A binder for this site on the YbjN domain-containing protein from Ferrimonas faces a mixed chemical surface. Nonpolar and aromatic side chains lie across a set of β-strands, interspersed with small polar groups and many aspartates and glutamates. Covering a nonpolar patch is generally favorable, but taking water away from a neighboring carboxylate has a cost.

Target sequence: MKRWHWLLPCTLACGAVAQADTLIDASEPDTLVTLLQTHGEAVMDRDAVGDPLIIGQFQGAYYTISFYGCIRGHSCQDLMFNAAWENNGIELATINQWNSNNRYGKAFFDDVGDPTIEMAVNLNWGVSRDNFMDTVEWWFASMQKFSQEIGY

The starting design is a 67-residue minibinder with four helices: MSFLEEFIKSPEYQRFKKIAKELIESGIDEDKIPYEKYLKDEMREILKERGLPKNIVDIFMELFKPK

All structures and binding outcomes here are predictions, with no experimental measurements behind them. Each trial makes one or two swaps in the baseline, meaning the best design so far.

Trial 1 swaps serine 2 to glutamate in the binder's opening loop, where the serine rests against target Glu41 and hydrogen-bonds to it. Scoring this swap suggests essentially unchanged predicted binding. The hydrogen bond gives way to two negative charges near each other, which an exposed chain end can perhaps tolerate. The baseline keeps Ser2.

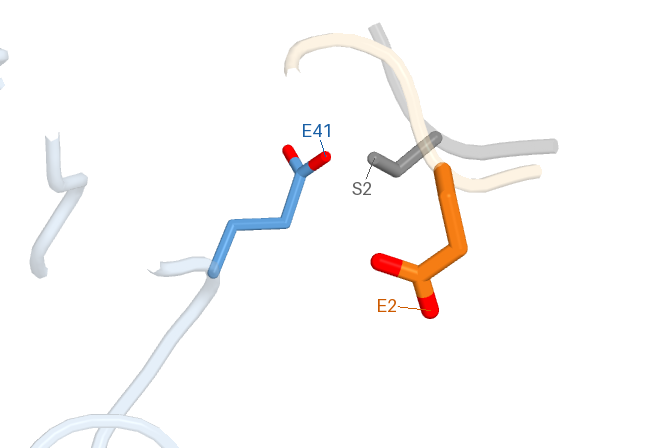
Serine 2 to glutamate beside target Glu41, with the old side chain in gray, the new one in orange and the target in blue. Here and below, any dashes link polar atoms that lie close in one sampled model; only those that persist from model to model count as bonds in the text.

Trial 2 concerns helix 4, where binder Glu62 hydrogen-bonds to target Ser66 and Asn82 but lies near the like charge of target Glu118. Change: glutamate 62 to isoleucine. Predicted effect on the binder's hold: tighter. The isoleucine only grazes target Thr64 and Asn82, so the gain probably owes more to removing an awkwardly placed charge than to new packing. Ile62 enters the baseline.

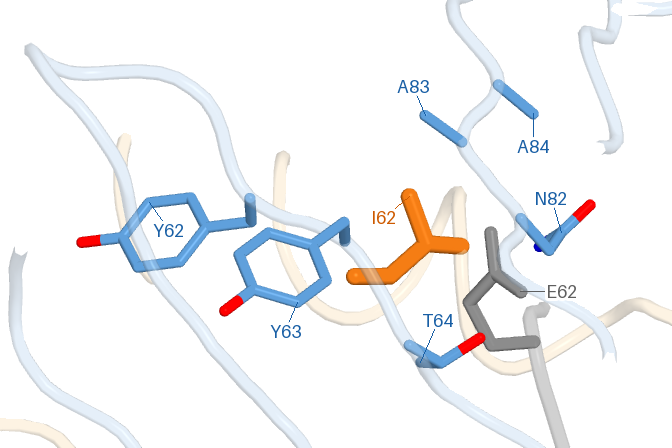
Glutamate 62 to isoleucine near target Thr64 and Asn82, with the old binder laid onto the new pose.

Trial 3 makes two swaps in helix 2, lysine 17 to alanine and lysine 21 to methionine. Lys17 forms a salt bridge with target Asp45, while Lys21 brushes target Ala48. The pair is expected to weaken the complex greatly. The variant cannot be placed reliably on the target, so its contacts are unknown. Losing the salt bridge is a plausible cause, but neither swap is tested alone. Both lysines stay.

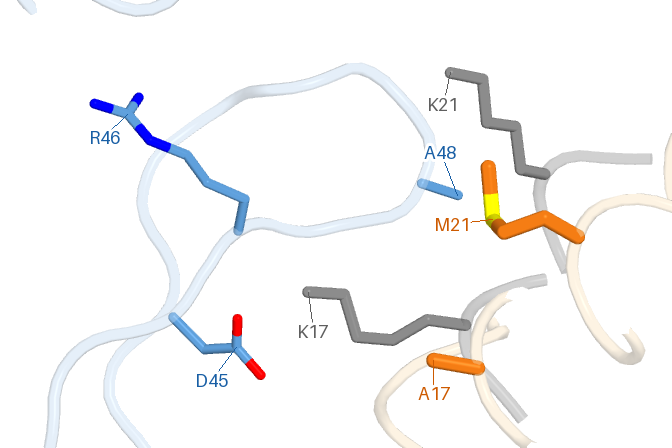
Lysine 17 to alanine and lysine 21 to methionine, with target Asp45, Arg46 and Ala48.

Trial 4 swaps tyrosine 13 to glycine, also in helix 2. The tyrosine lies against target Asp45 and hydrogen-bonds to it. Placed in the baseline, glycine shifts modelled binding very unfavorably. It makes no lasting contact, the binder shifts position, and binder Ile8 leaves target Val43. The tyrosine may help set the binder's orientation, and glycine may also loosen the helix. Tyr13 is retained.

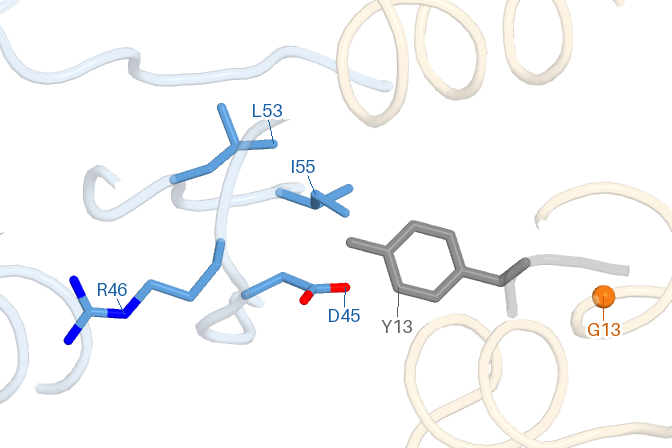
Tyrosine 13 to glycine, with target Asp45, Arg46, Leu53 and Ile55.

In trial 5 the binder is modified through isoleucine 59 to tyrosine, at a helix 4 position that leans on target Tyr62. Its predicted affinity falls steeply. The new ring keeps that contact and also reaches target Ile55 and Thr64, so the contacts alone do not explain the loss. The space may suit a compact aliphatic group better than a long ring with a hydroxyl. The swap is dropped.

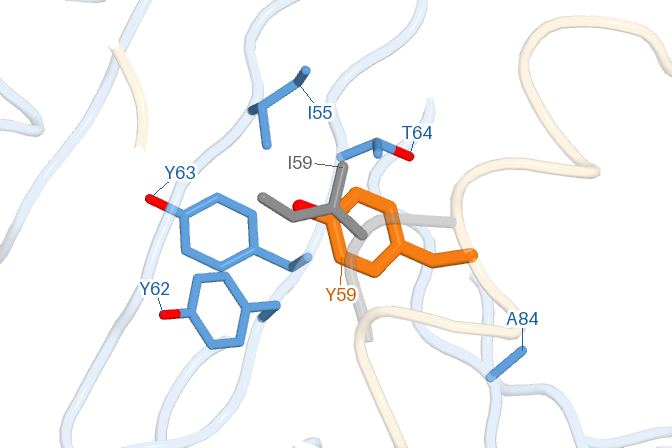
Isoleucine 59 to tyrosine among target Ile55, Tyr62 and Thr64, with the old binder overlaid on the new pose.

Trial 6 combines isoleucine 62 to glutamate with lysine 67 to glutamate. Ile62 lightly touches target Thr64 and Asn82. Lys67, the binder's last residue, forms salt bridges with target Asp47 and Asp51, hydrogen-bonds to the backbone of target Phe67 and rests on target Tyr68. Scoring the pair suggests much poorer predicted binding. Glu62 regains its hydrogen bonds along with its proximity to target Glu118, while Glu67 loses the lysine's contacts and sits near the like charge of target Asp51. Trial 2 already counts against Glu62, and the charge reversal probably adds to the cost. Neither swap is kept.

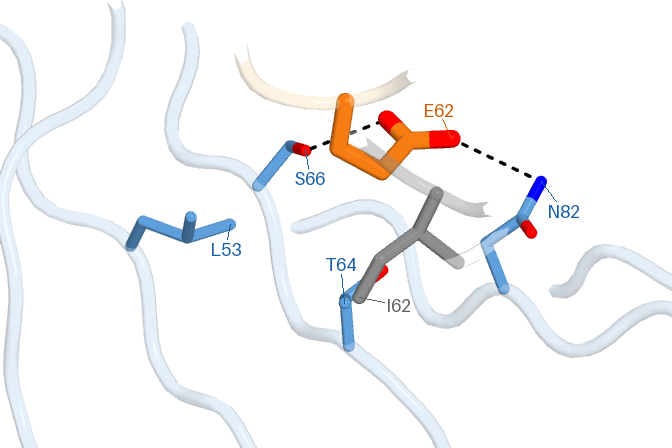
Isoleucine 62 to glutamate near target Thr64, Ser66 and Asn82, with the old binder laid onto the new pose.

Trial 7 involves binder Leu4 in helix 1, which nestles among target Glu41, Val43, Ile55, Gly56 and Tyr62, and binder Lys21, which skims target Ala48. Change: leucine 4 to aspartate and lysine 21 to glutamate. Predicted effect on the binder's hold: far looser. Asp4 keeps only a faint contact with target Val43, although Glu21 settles against target Ala48 and binder Phe3 picks up contacts nearby. Putting a carboxylate in a largely nonpolar niche is the likeliest problem, but the second acid may contribute. The baseline stands.

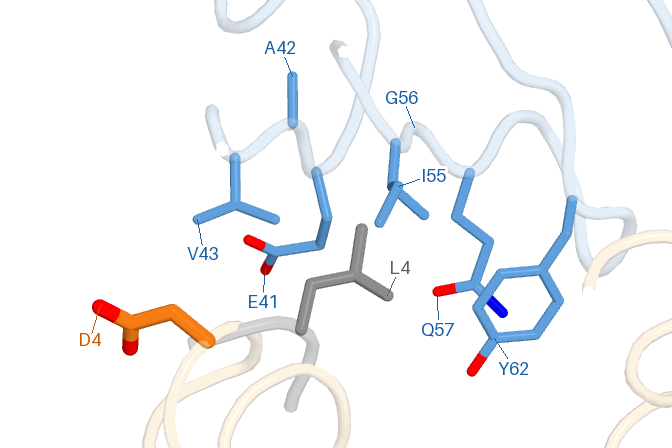
Leucine 4 to aspartate, with target Glu41, Val43, Ile55, Gly56 and Tyr62.

Trial 8 swaps tyrosine 13 to lysine, replacing the ring that hydrogen-bonds to target Asp45. This is expected to weaken the complex severely. Lys13 forms a salt bridge with that aspartate, but binder Lys17 loses its own. The two lysines appear to compete for one partner, so the binder gives up its tyrosine without a net gain in ion pairing. Tyr13 stays.

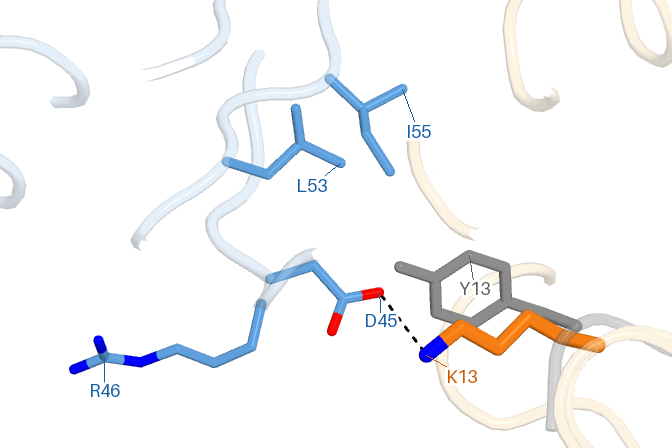
Tyrosine 13 to lysine, with target Asp45, Arg46, Leu53 and Ile55.

Trial 9 pairs leucine 63 to isoleucine with lysine 65 to tryptophan. Leu63, in helix 4, just reaches target Leu53, and Lys65, in the binder's tail, forms a salt bridge with target Glu118. Placed in the baseline, these swaps shift computed binding unfavorably. Ile63 sits more firmly against target Leu53, but Trp65 finds no stable partner. The lost salt bridge may outweigh the added packing, though the two effects are not separated. Both swaps are discarded.

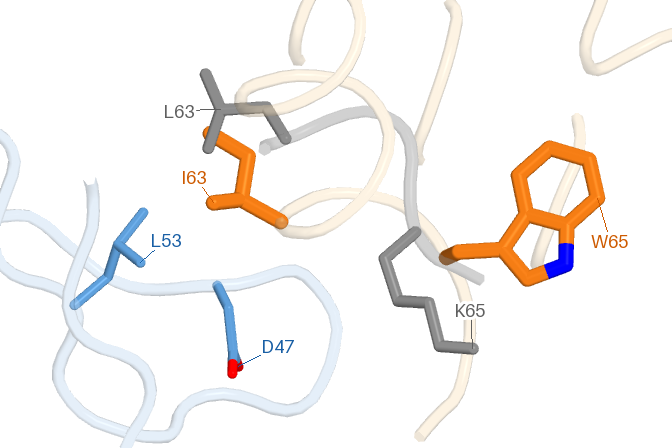
Leucine 63 to isoleucine and lysine 65 to tryptophan, with target Asp47 and Leu53 and the old binder overlaid on the new pose.

Trial 10 modifies the binder through isoleucine 8 to lysine, where helix 1 rests on target Val43. Predicted affinity falls. The lysine gives up that contact and only brushes target Asp45, forming no salt bridge. A positive charge that is merely near an acid seems a poor exchange for nonpolar packing. Ile8 remains.

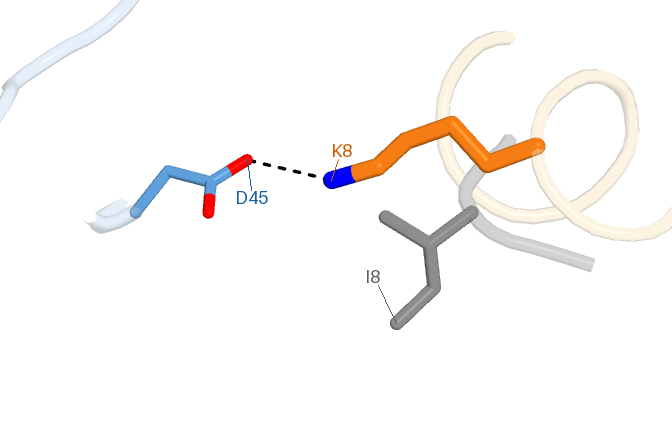
Isoleucine 8 to lysine near target Asp45, with the old binder laid onto the new pose.

Trial 11 swaps isoleucine 24 to histidine and lysine 54 to asparagine. Ile24, in helix 2, grazes target Ala48, while Lys54, in the loop before helix 4, has no consistent target contact. Scoring the pair suggests much better predicted binding. His24 lies against target Ala48 and Val49, and Asn54 lightly touches target Gly60. Binder Ile59 gains a backbone hydrogen bond to target Asn82 and binder Ile62 closes on the same residue, although binder Lys40 loses its salt bridge with target Asp110. Better seating of helices 2 and 4 could explain the gain, which cannot be assigned to either swap alone. Both enter the baseline.

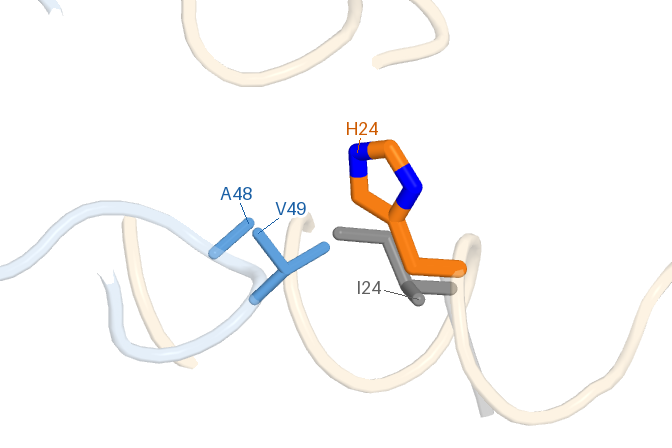
Isoleucine 24 to histidine beside target Ala48 and Val49.

Trial 12 returns to binder Ser2, still hydrogen-bonded to target Glu41. Change: serine 2 to tyrosine. Predicted effect on the binder's hold: looser. The tyrosine scarcely meets that glutamate, and binder Asp58 loses contact with target Glu86. Since trial 1 gives up the same hydrogen bond at no evident cost, albeit in an earlier baseline, the ring's bulk may be the trouble. Ser2 is kept.

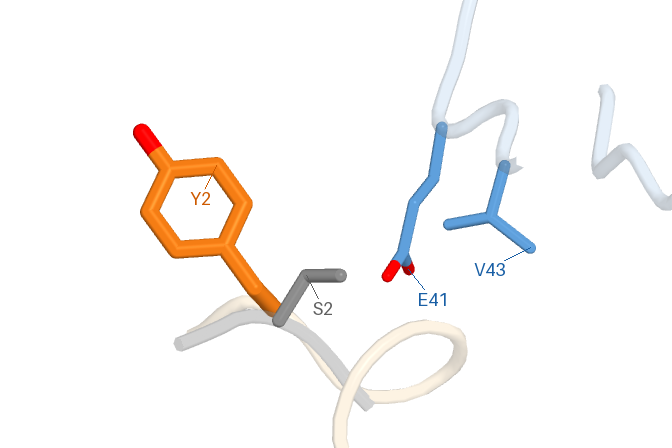
Serine 2 to tyrosine, with target Glu41 and Val43.

Trial 13 swaps asparagine 55 to aspartate at the start of helix 4. The asparagine hydrogen-bonds to the backbone of target Tyr62 and Ala84 and lies against target Tyr62 and Trp85. The swap is expected to strengthen the complex. Asp55 retains only the packing against target Tyr62, while binder Ile62 gains contact with target Thr64, so the contacts do not readily explain the improvement. Aspartate often stabilizes the first turn of a helix and might do so here. Asp55 joins the baseline.

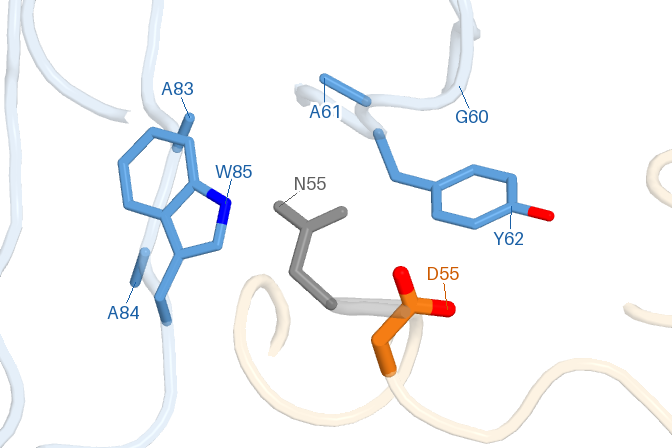
Asparagine 55 to aspartate, with target Tyr62, Ala84 and Trp85.

Trial 14 swaps tyrosine 13 to histidine, again altering a hydrogen-bond partner of target Asp45. Placed in the baseline, histidine shifts predicted binding unfavorably. It preserves the hydrogen bond, while contacts elsewhere rearrange and binder Ile62 leaves target Thr64. Taken with the larger losses for glycine and lysine, this suggests that a hydrogen-bonding ring helps and that tyrosine's size or reach matters too. The swap is not carried forward.

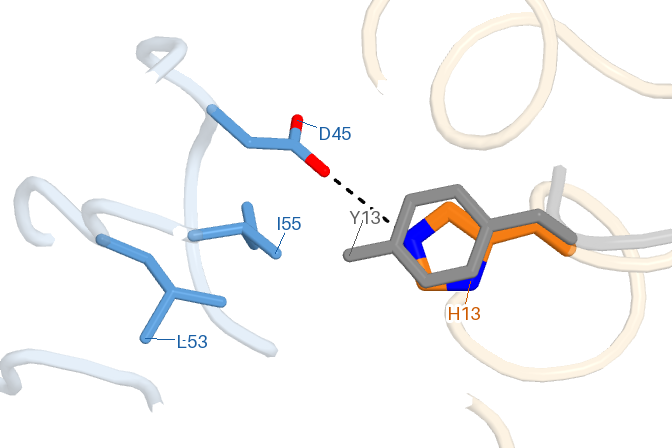
Tyrosine 13 to histidine, with target Asp45, Leu53 and Ile55.

In trial 15 the binder is modified through isoleucine 62 to valine, shortening a side chain that now contacts target Thr64 and Asn82. Computed affinity holds about steady. Valine keeps only the contact with target Asn82, which fits the idea that being uncharged matters more here than one extra carbon. The baseline keeps Ile62.

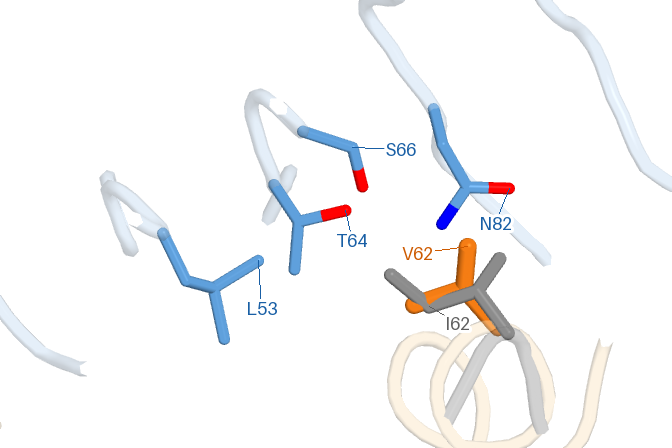
Isoleucine 62 to valine, with target Leu53, Thr64, Ser66 and Asn82.

Trial 16 swaps histidine 24 to phenylalanine, where the histidine rests on target loop residues Ala48 and Val49. Scoring this swap suggests far poorer predicted binding. Phe24 makes no persistent target contact, and packing is also lost between binder Phe3 and target Tyr62 and between binder Lys17 and target Asp45. Neither phenylalanine nor the original isoleucine engages this loop well, so histidine's smaller, polar ring may be what fits. His24 stays.

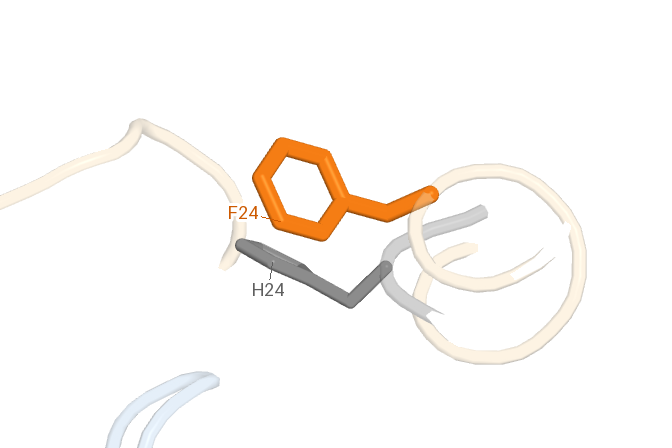
Histidine 24 to phenylalanine, with the old binder laid onto the new pose and no target residue near enough to draw.

The best design overall is the baseline from trial 13. It carries glutamate 62 to isoleucine, isoleucine 24 to histidine, lysine 54 to asparagine and asparagine 55 to aspartate. It is predicted to bind far better than the starting design, and its interface is modelled with confidence.

Final sequence: MSFLEEFIKSPEYQRFKKIAKELHESGIDEDKIPYEKYLKDEMREILKERGLPNDIVDIFMILFKPK

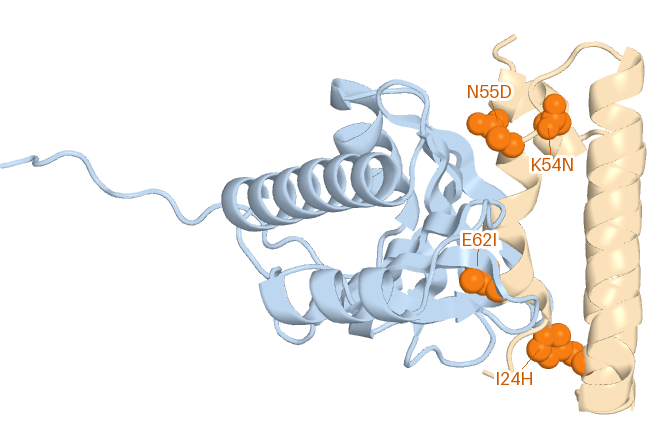
The whole final complex, with the target in pale blue, the binder in pale orange and the side chains that differ from the start as orange spheres.

Against this target, the predictions favor aliphatic side chains over the nonpolar parts of the strands: binder Leu4, Ile8 and Ile59 together cover target Val43, Ile55 and Tyr62. At binder position 62, isoleucine or valine is preferred to glutamate, despite the glutamate's hydrogen bonds. The target's acids appear best met by specific partners, with binder Tyr13 and Lys17 at target Asp45, binder Lys65 at target Glu118, and binder Lys67 at target Asp47 and Asp51, though the evidence for these lysines comes from paired swaps. The predictions also favor binder His24 against the target's Ala48 and Val49, and binder Asp55 at the start of helix 4. Binder Asn54 arrives with His24, and its own contribution is unknown.

The same predictions argue against putting charges at the binder's nonpolar contacts, introducing large aromatic rings at binder positions 2, 24 or 59, replacing Tyr13, or giving up lysines that already form salt bridges. Acidic as the site is, added positive charge is not enough by itself, and a new contact is worth having only if it outweighs what it displaces.